The binder covered a mostly helical surface of its target, a carrier domain-containing protein from Gemmatimonadota, where nonpolar and acidic side chains lay together beside short loops. The binder was a nanobody, with binding loops CDR1, CDR2 and CDR3. All structures and outcomes here came from computation, and none was measured.

Target: MSPRSEDFEAGMVAWLNAHFASEGVVVGAETLLFDGGLINSIRVLELIAWTEDAIGMEIPDSRIRMDNFRTIRRIAQVFIEEGTDVAA

Starting binder: QVKLEESGGGSVQAGGSLRLSCAASGHTGIPAAMGWFRQVPGKEREGVARINIESDFRWYADSVRDRFTISQDNAKNTVYLQMNSLKLEDTAIYYCTLRLRSPSNIRRATLVWGQGTQVTVSS

Predicted complex (target, then binder):
């Protein structure tokens, strides 16, 4: 069972601000994650892994697209609100 | 070899409380998440609660939200499930789970299951 979208967003906001957002920028739900170097290619794997841990399942490779990970809000929309009906 | 040591189950009257514990040991991967699933015989397992180890992010099934609280003690590699206001429908076998990530490929994870702990709620 996936979490509520609002809980997922709050959790990821807290995680990114505590762990990855060290450049004097506060991350929110609508922050563009790849703008300004906040998330690079190595960190995107950690973002995907965190999402998989939160939803309790692997994200199929076909759904791993940069557009789906642009913002925390978009991730929640795709993988919490829309994505519980898609199995790999 | 990975071990999940579960405790705290038992019988309680409706409205009562129980606290489950699960201690992890013997793992070589990165602990990513811990939590509980439950199963009523003859039905499919359902997720109850889960906690992300690094971020302390917690989430709950809607049926237990506001009654159950998951928490962790990282020094002991242990998670707890405080179950309050127990109902007859909470009767089930509760399985602790540990999600371990490979240090060489963080997209690769395995789910380890405990042996299960019976919780019985009576009127």
């Amino acid at each position: 069972m996936s979490p509520r979208s609002e809980d997922f967003e709050a959790g990821m906001v807290a995680w990114l601000n505590a762990h990855f957002a060290s450049e004097g920028v506060v991350v929110g739900a609508e922050t563009l994650l790849f703008d300004g170097g906040l998330i690079n290619s190595i960190r995107v794997l950690e973002l995907i892994a965190w999402t998989e841990d939160a939803i309790g399942m692997e994200i199929p490779d076909s759904r791993i697209r940069m557009d789906n990970f642009r913002t925390i809000r978009r991730i929640a929309q795709v993988f919490i609100e829309e994505g519980t009906d898609v199995a790999a | 070899q990975v071990k999940l040591e579960e405790s705290g189950g038992g019988s309680v009257q409706a409205g009562g409380s129980l606290r489950l514990s699960c201690a992890a040991s013997g793992h070589t991967g990165i602990p990513a998440a811990m939590g509980w699933f439950r199963q009523v015989p003859g039905k499919e397992r359902e997720g109850v609660a889960r906690i992300n180890i690094e971020s302390d992010f917690r989430w709950y099934a809607d049926s237990v939200r506001d009654r159950f609280t998951i928490s962790q003690d990282n020094a002991k590699n242990t998670v707890y499930l405080q179950m309050n206001s127990l109902k007859l429908e909470d009767t089930a076998i509760y399985y602790c789970t540990l999600r371990l990530r490979s240090p060489s490929n963080i997209r690769r994870a395995t789910l380890v299951w405990g042996q299960g702990t019976q919780v019985t709620v009576s009127s």

Residues were numbered sequentially along each chain, without an antibody scheme. Each trial mutated the current lead, meaning the best binder so far.

Following Asn52Val in CDR2, the complex was predicted to be more stable. Asparagine had only grazed target Trp50, Asp53 and Ala54, whereas valine packed against the latter two. A compact nonpolar group probably suited this spot, even though binder Arg50 and Arg101 lost some contacts. The variant became the current lead.

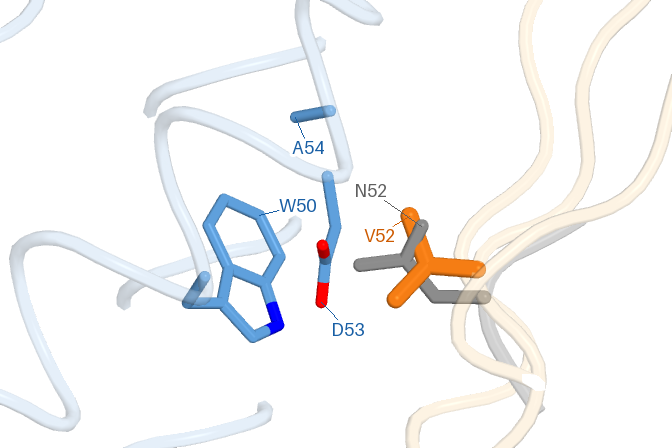
Asn52Val beside target Trp50, Asp53 and Ala54, with the old side chain gray, the new one orange and target residues blue. Each close-up shows one of several predicted models, with close polar atoms joined by dashes; the text follows the consensus of the predictions, so the two can differ.

With Glu54Gln and Phe57Trp in CDR2 and Arg107Tyr in CDR3, predicted binding went down. Glutamine changed little, and tryptophan kept phenylalanine's packing while adding a hydrogen bond to the backbone of target Asp7. Tyrosine, however, merely rested on target Leu45, giving up arginine's salt bridges to target Glu52 and Asp61. The lost charge was the likeliest cause, though it was not tested alone.

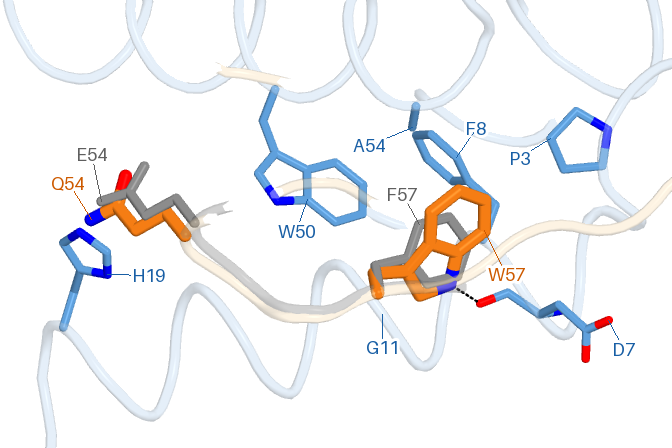
Phe57Trp and Glu54Gln with target Asp7, Phe8, His19 and Trp50.

The binder bearing Glu54Ser, Phe57Tyr and the CDR3 mutation Arg108Ile was predicted to stick better than the current lead. Tyrosine kept the ring against target Phe8, Gly11, Trp50 and Ala54, while neither Ser54 nor Ile108 made lasting contact. Binder Arg50 and Arg101 regained hydrogen bonds to the target backbone. No single mutation could be credited, and all three were carried forward.

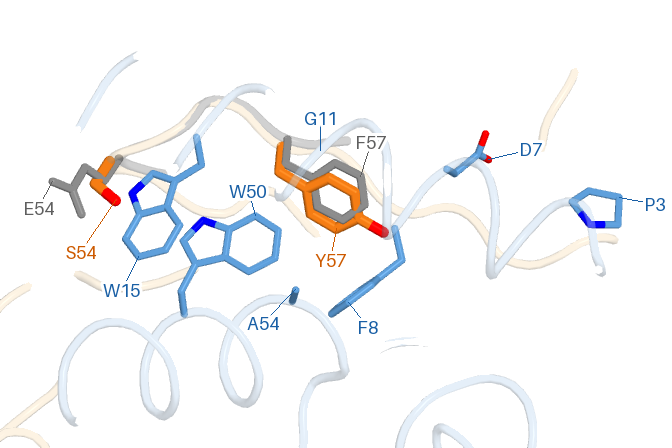
Phe57Tyr and Glu54Ser with target Phe8, Gly11, Trp50 and Ala54.

Leu111Asp in CDR3 registered as making little difference to predicted affinity. Neither side chain held on to the target, which probably explained the tolerance. Leucine stayed.

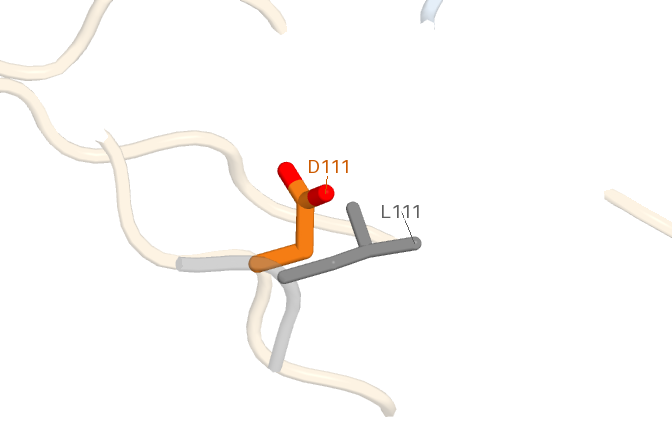
Leu111Asp, with no target residue near enough to draw.

The variant with Ala33Pro in CDR1, Ser55Tyr in CDR2 and Ile106Leu in CDR3 seemed, in the model, to bind far less strongly. Proline packed on target Asp53, but tyrosine lost serine's hydrogen bond to target Trp50, and leucine lost target Ala49. Binder Val52 also came off its packing site, so added bulk may have displaced CDR2. The set was dropped.

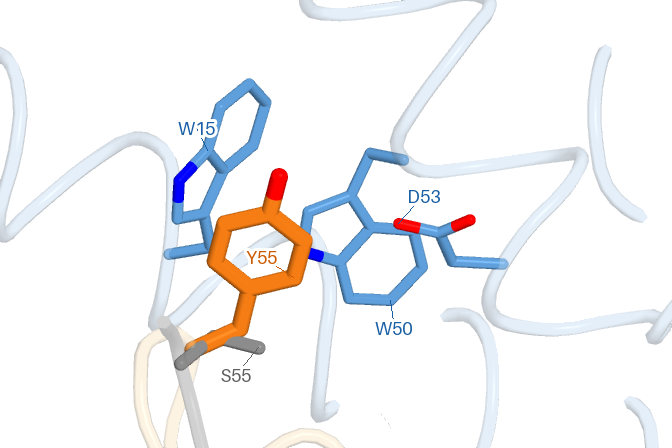
Ser55Tyr with target Trp15, Trp50 and Asp53.

After Tyr57Ser, Arg101Asn and Arg107Thr, the complex was predicted to be far less stable. No reliable binding arrangement emerged. The mutations removed the CDR2 ring and the CDR3 charges that had paired with target Glu52, Asp53 and Asp61, and short neutral side chains presumably could not replace them.

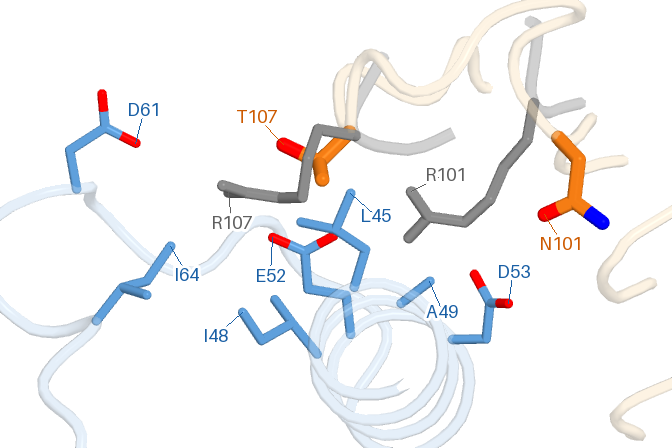
Arg107Thr and Arg101Asn laid onto the earlier design's pose, near target Glu52, Asp53 and Asp61.

When Arg50Met, Ser55Gln and Arg99Tyr were made together, computed binding fell steeply. The model could not place this variant with confidence. In the current lead, Arg50 had hydrogen-bonded to the backbone of target Ala54, Ser55 to target Trp50, and Arg99 in CDR3 had formed a salt bridge with target Asp53. Any of these polar links might have mattered.

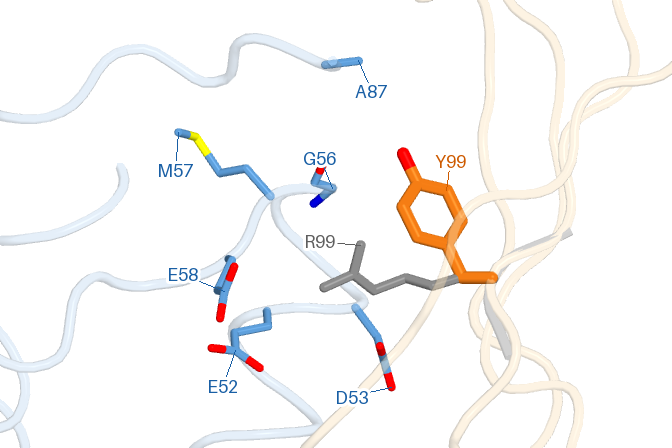
Arg99Tyr laid onto the earlier design's pose, near target Glu52, Asp53 and Glu58.

The binder carrying Val52Pro was expected to stick less well than the current lead. Proline still packed on target Asp53 and Ala54, but binder Ser55 lost its hold on target Trp15 and Trp50. Proline's constrained backbone may have reshaped CDR2, so valine was retained.

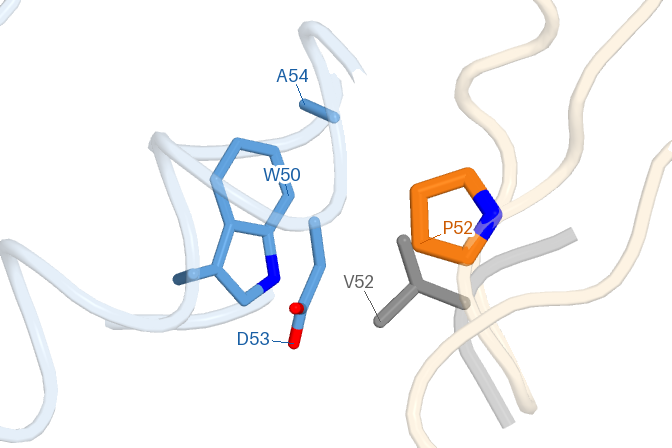
Val52Pro with target Trp50, Asp53 and Ala54.

Tyr57Phe, Arg101Gly and Ile106Val were flagged for a large predicted loss of affinity. No dependable complex was obtained. Phenylalanine had served in earlier leads and valine only trimmed a side chain lying on target Leu45 and Ala49. Suspicion therefore fell on glycine, which removed the salt bridges to target Glu52 and Asp53 and could have loosened CDR3.

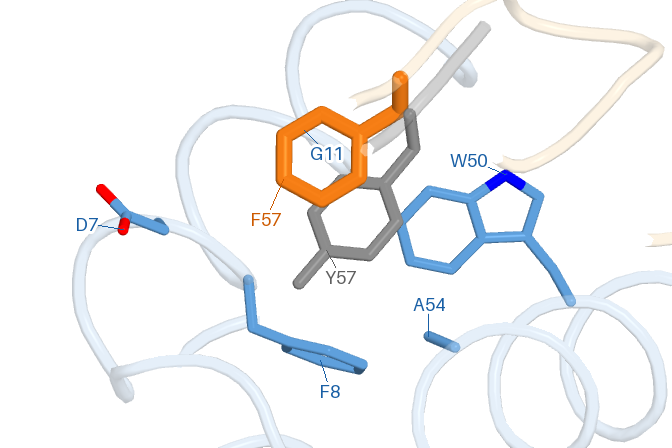
Tyr57Phe with target Asp7, Phe8, Gly11, Trp50 and Ala54.

It appeared that the variant combining Arg58Lys in CDR2 with Pro103Arg and Leu111Asp in CDR3 bound more strongly in the model. Lys58 and Arg103 made no sustained contact, and Asp111 only brushed target Gly56. Elsewhere, binder Ala33 packed on target Asp53, and binder Tyr57 gained packing on target Asp7 and a hydrogen bond to the backbone of target Phe8. Leu111Asp alone had been neutral, so the benefit probably involved the other mutations, acting indirectly. This became the current lead.

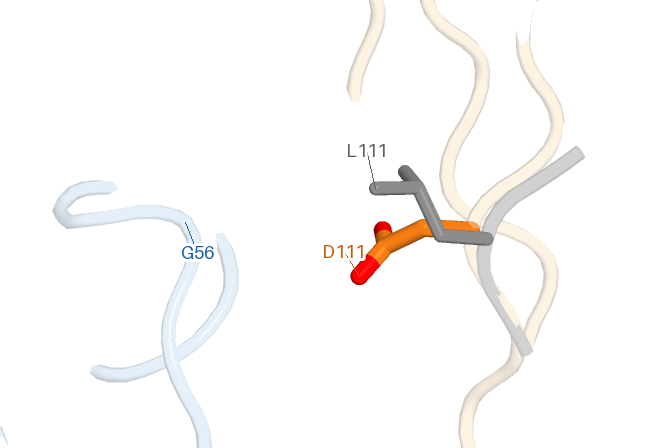
Leu111Asp beside target Gly56.

Following Tyr57His, the modelled complex was less stable. Histidine kept target Gly11 and Trp50 but lost Asp7, Phe8 and Ala54, including the hydrogen bond to Phe8. Binder Trp59 took over some of that packing, yet the smaller, more polar ring apparently suited the patch less well. Tyrosine stayed.

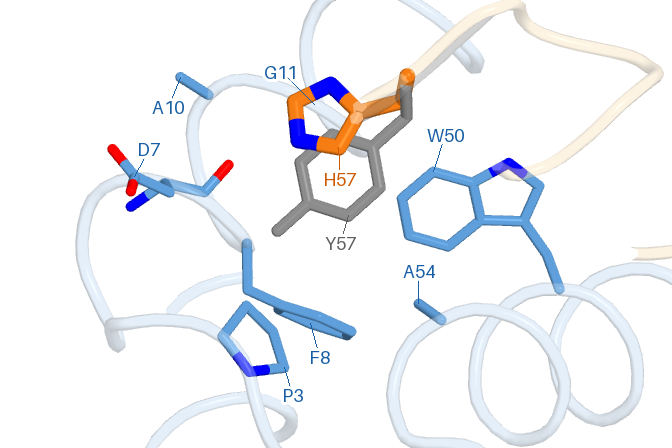
Tyr57His with target Asp7, Phe8, Gly11, Trp50 and Ala54.

On making Val52His, Arg101Trp and Arg107Ile, predicted binding dropped sharply. The variant found no convincing position on the target. It put a larger polar ring where valine had packed and removed both arginines that paired with target Glu52. Nonpolar bulk seemed a poor substitute for charge, although the effects could not be separated.

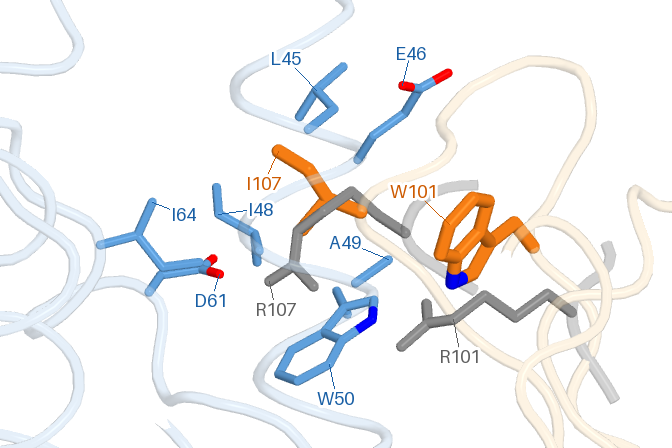
Arg101Trp and Arg107Ile with target Leu45, Ile48, Ala49 and Asp61.

The binder with Asp111His was predicted to stick worse than the current lead. Histidine gained a hydrogen bond to the backbone of target Gly56, and binder Arg99 gained salt bridges to target Glu52 and Glu58. These contacts did not explain the decline, and aspartate was kept.

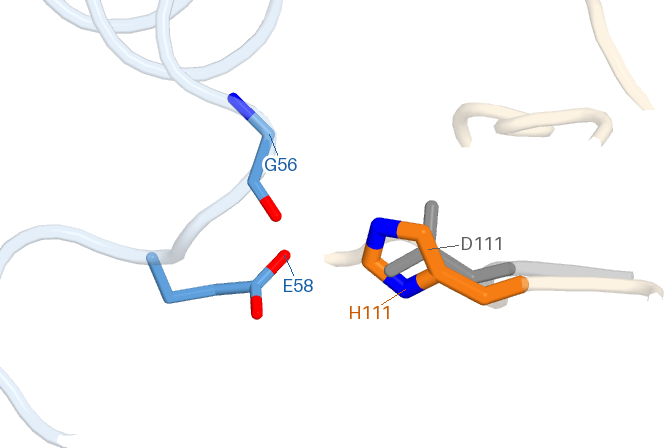
Asp111His with target Gly56 and Glu58.

Tyr57Asp was marked as a large loss in computed affinity. No trustworthy complex remained. Aspartate could not reproduce the ring's packing, and it would have brought a negative charge to a largely nonpolar patch beside target Asp7. As a lone mutation, it gave the clearest evidence that this position mattered.

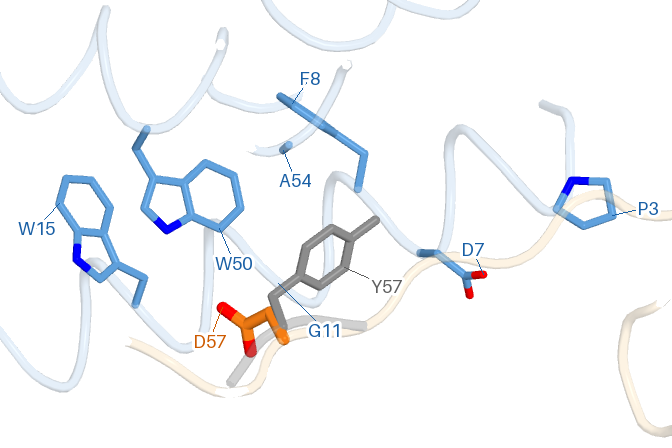
Tyr57Asp with target Asp7, Phe8, Gly11 and Trp50.

The variant with Ala32Val in CDR1 and Ser55His and Trp59Pro in CDR2 looked, by prediction, to bind far less strongly. Valine packed on target Asp53, and histidine preserved the hydrogen bond to target Trp50. Proline, however, gave up tryptophan's packing on target Met1, Ser2 and Pro3 and its hydrogen bond to the backbone of target Ala54. Binder Asp62 also lost its salt bridge to target Arg4, suggesting that this edge of the interface had opened.

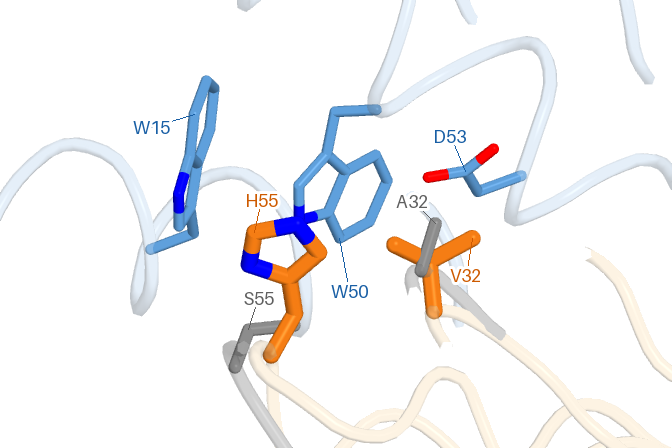
Ser55His and Ala32Val with target Trp15, Trp50 and Asp53.

After Ile106Phe, the complex was predicted to be about equally stable. Isoleucine had touched target Leu45, Glu46 and Ala49, while phenylalanine kept only Ala49. The position seemed to allow some variety in nonpolar shape, and isoleucine remained.

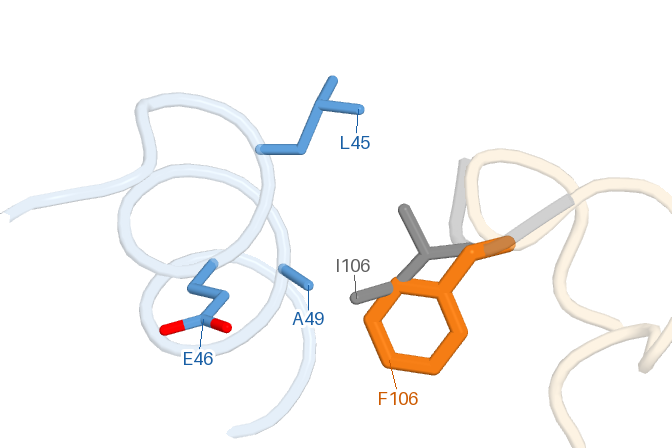
Ile106Phe with target Leu45, Glu46 and Ala49.

With Trp59Tyr, Arg99His and Arg107Asn introduced, modelled binding went far down. The binder could not be positioned reliably. Tyrosine offered a smaller ring to the target's N-terminus, and the largely neutral histidine and asparagine were unlikely to maintain the salt bridges to target Asp53, Glu52 and Asp61. The current lead stood.

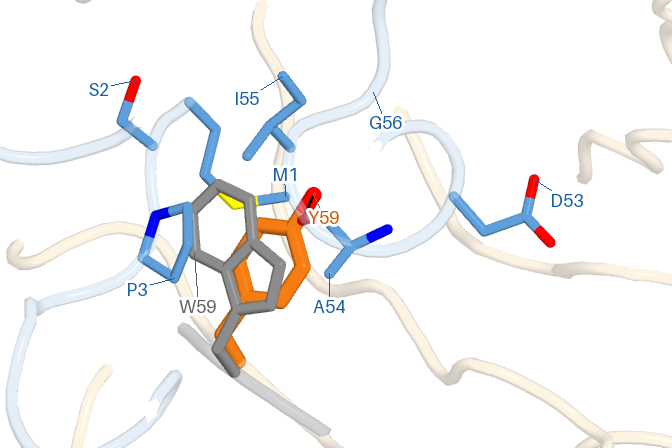
Trp59Tyr with target Met1, Ser2, Pro3 and Ala54.

The best design overall carried Asn52Val, Glu54Ser, Phe57Tyr, Arg58Lys, Pro103Arg, Arg108Ile and Leu111Asp. Its interface was modelled with confidence, and it was predicted to bind far better than the starting binder.

Final binder: QVKLEESGGGSVQAGGSLRLSCAASGHTGIPAAMGWFRQVPGKEREGVARIVISSDYKWYADSVRDRFTISQDNAKNTVYLQMNSLKLEDTAIYYCTLRLRSRSNIRIATDVWGQGTQVTVSS

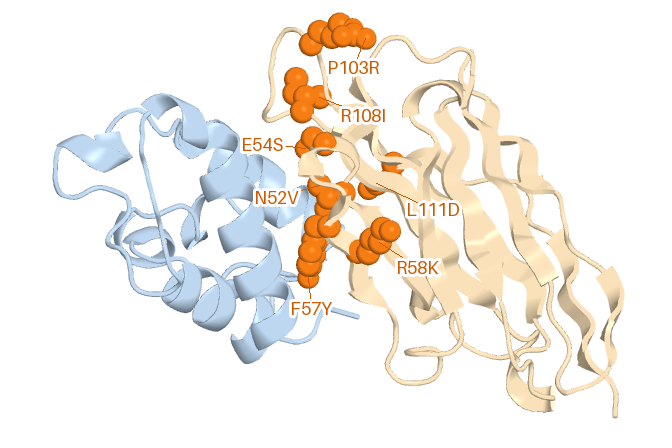
The whole final complex, with the target pale blue, the binder pale orange and side chains that differ from the start as orange spheres.

The predictions favored a binder that combined close CDR2 packing with a positively charged CDR3. The best-supported preferences were a large aromatic ring, here tyrosine, at binder position 57 over target Phe8, Gly11 and Trp50, and a compact valine at position 52 against target Asp53 and Ala54. Binder Ser55 supplied a hydrogen bond to target Trp50, Trp59 covered the target's N-terminus, and a nonpolar residue at 106 lay on target Ala49. Binder Arg50 held the target backbone, while framework Asp62 and Arg65 paired with target Arg4 and Asp7.

Binder Arg99, Arg101 and Arg107 met the target's acidic Glu52, Asp53 and Asp61. Every variant that replaced one of them fared worse, though always alongside other mutations. The predictions argued against removing those charges, and against histidine or aspartate at binder position 57, proline at 52 and histidine at 111.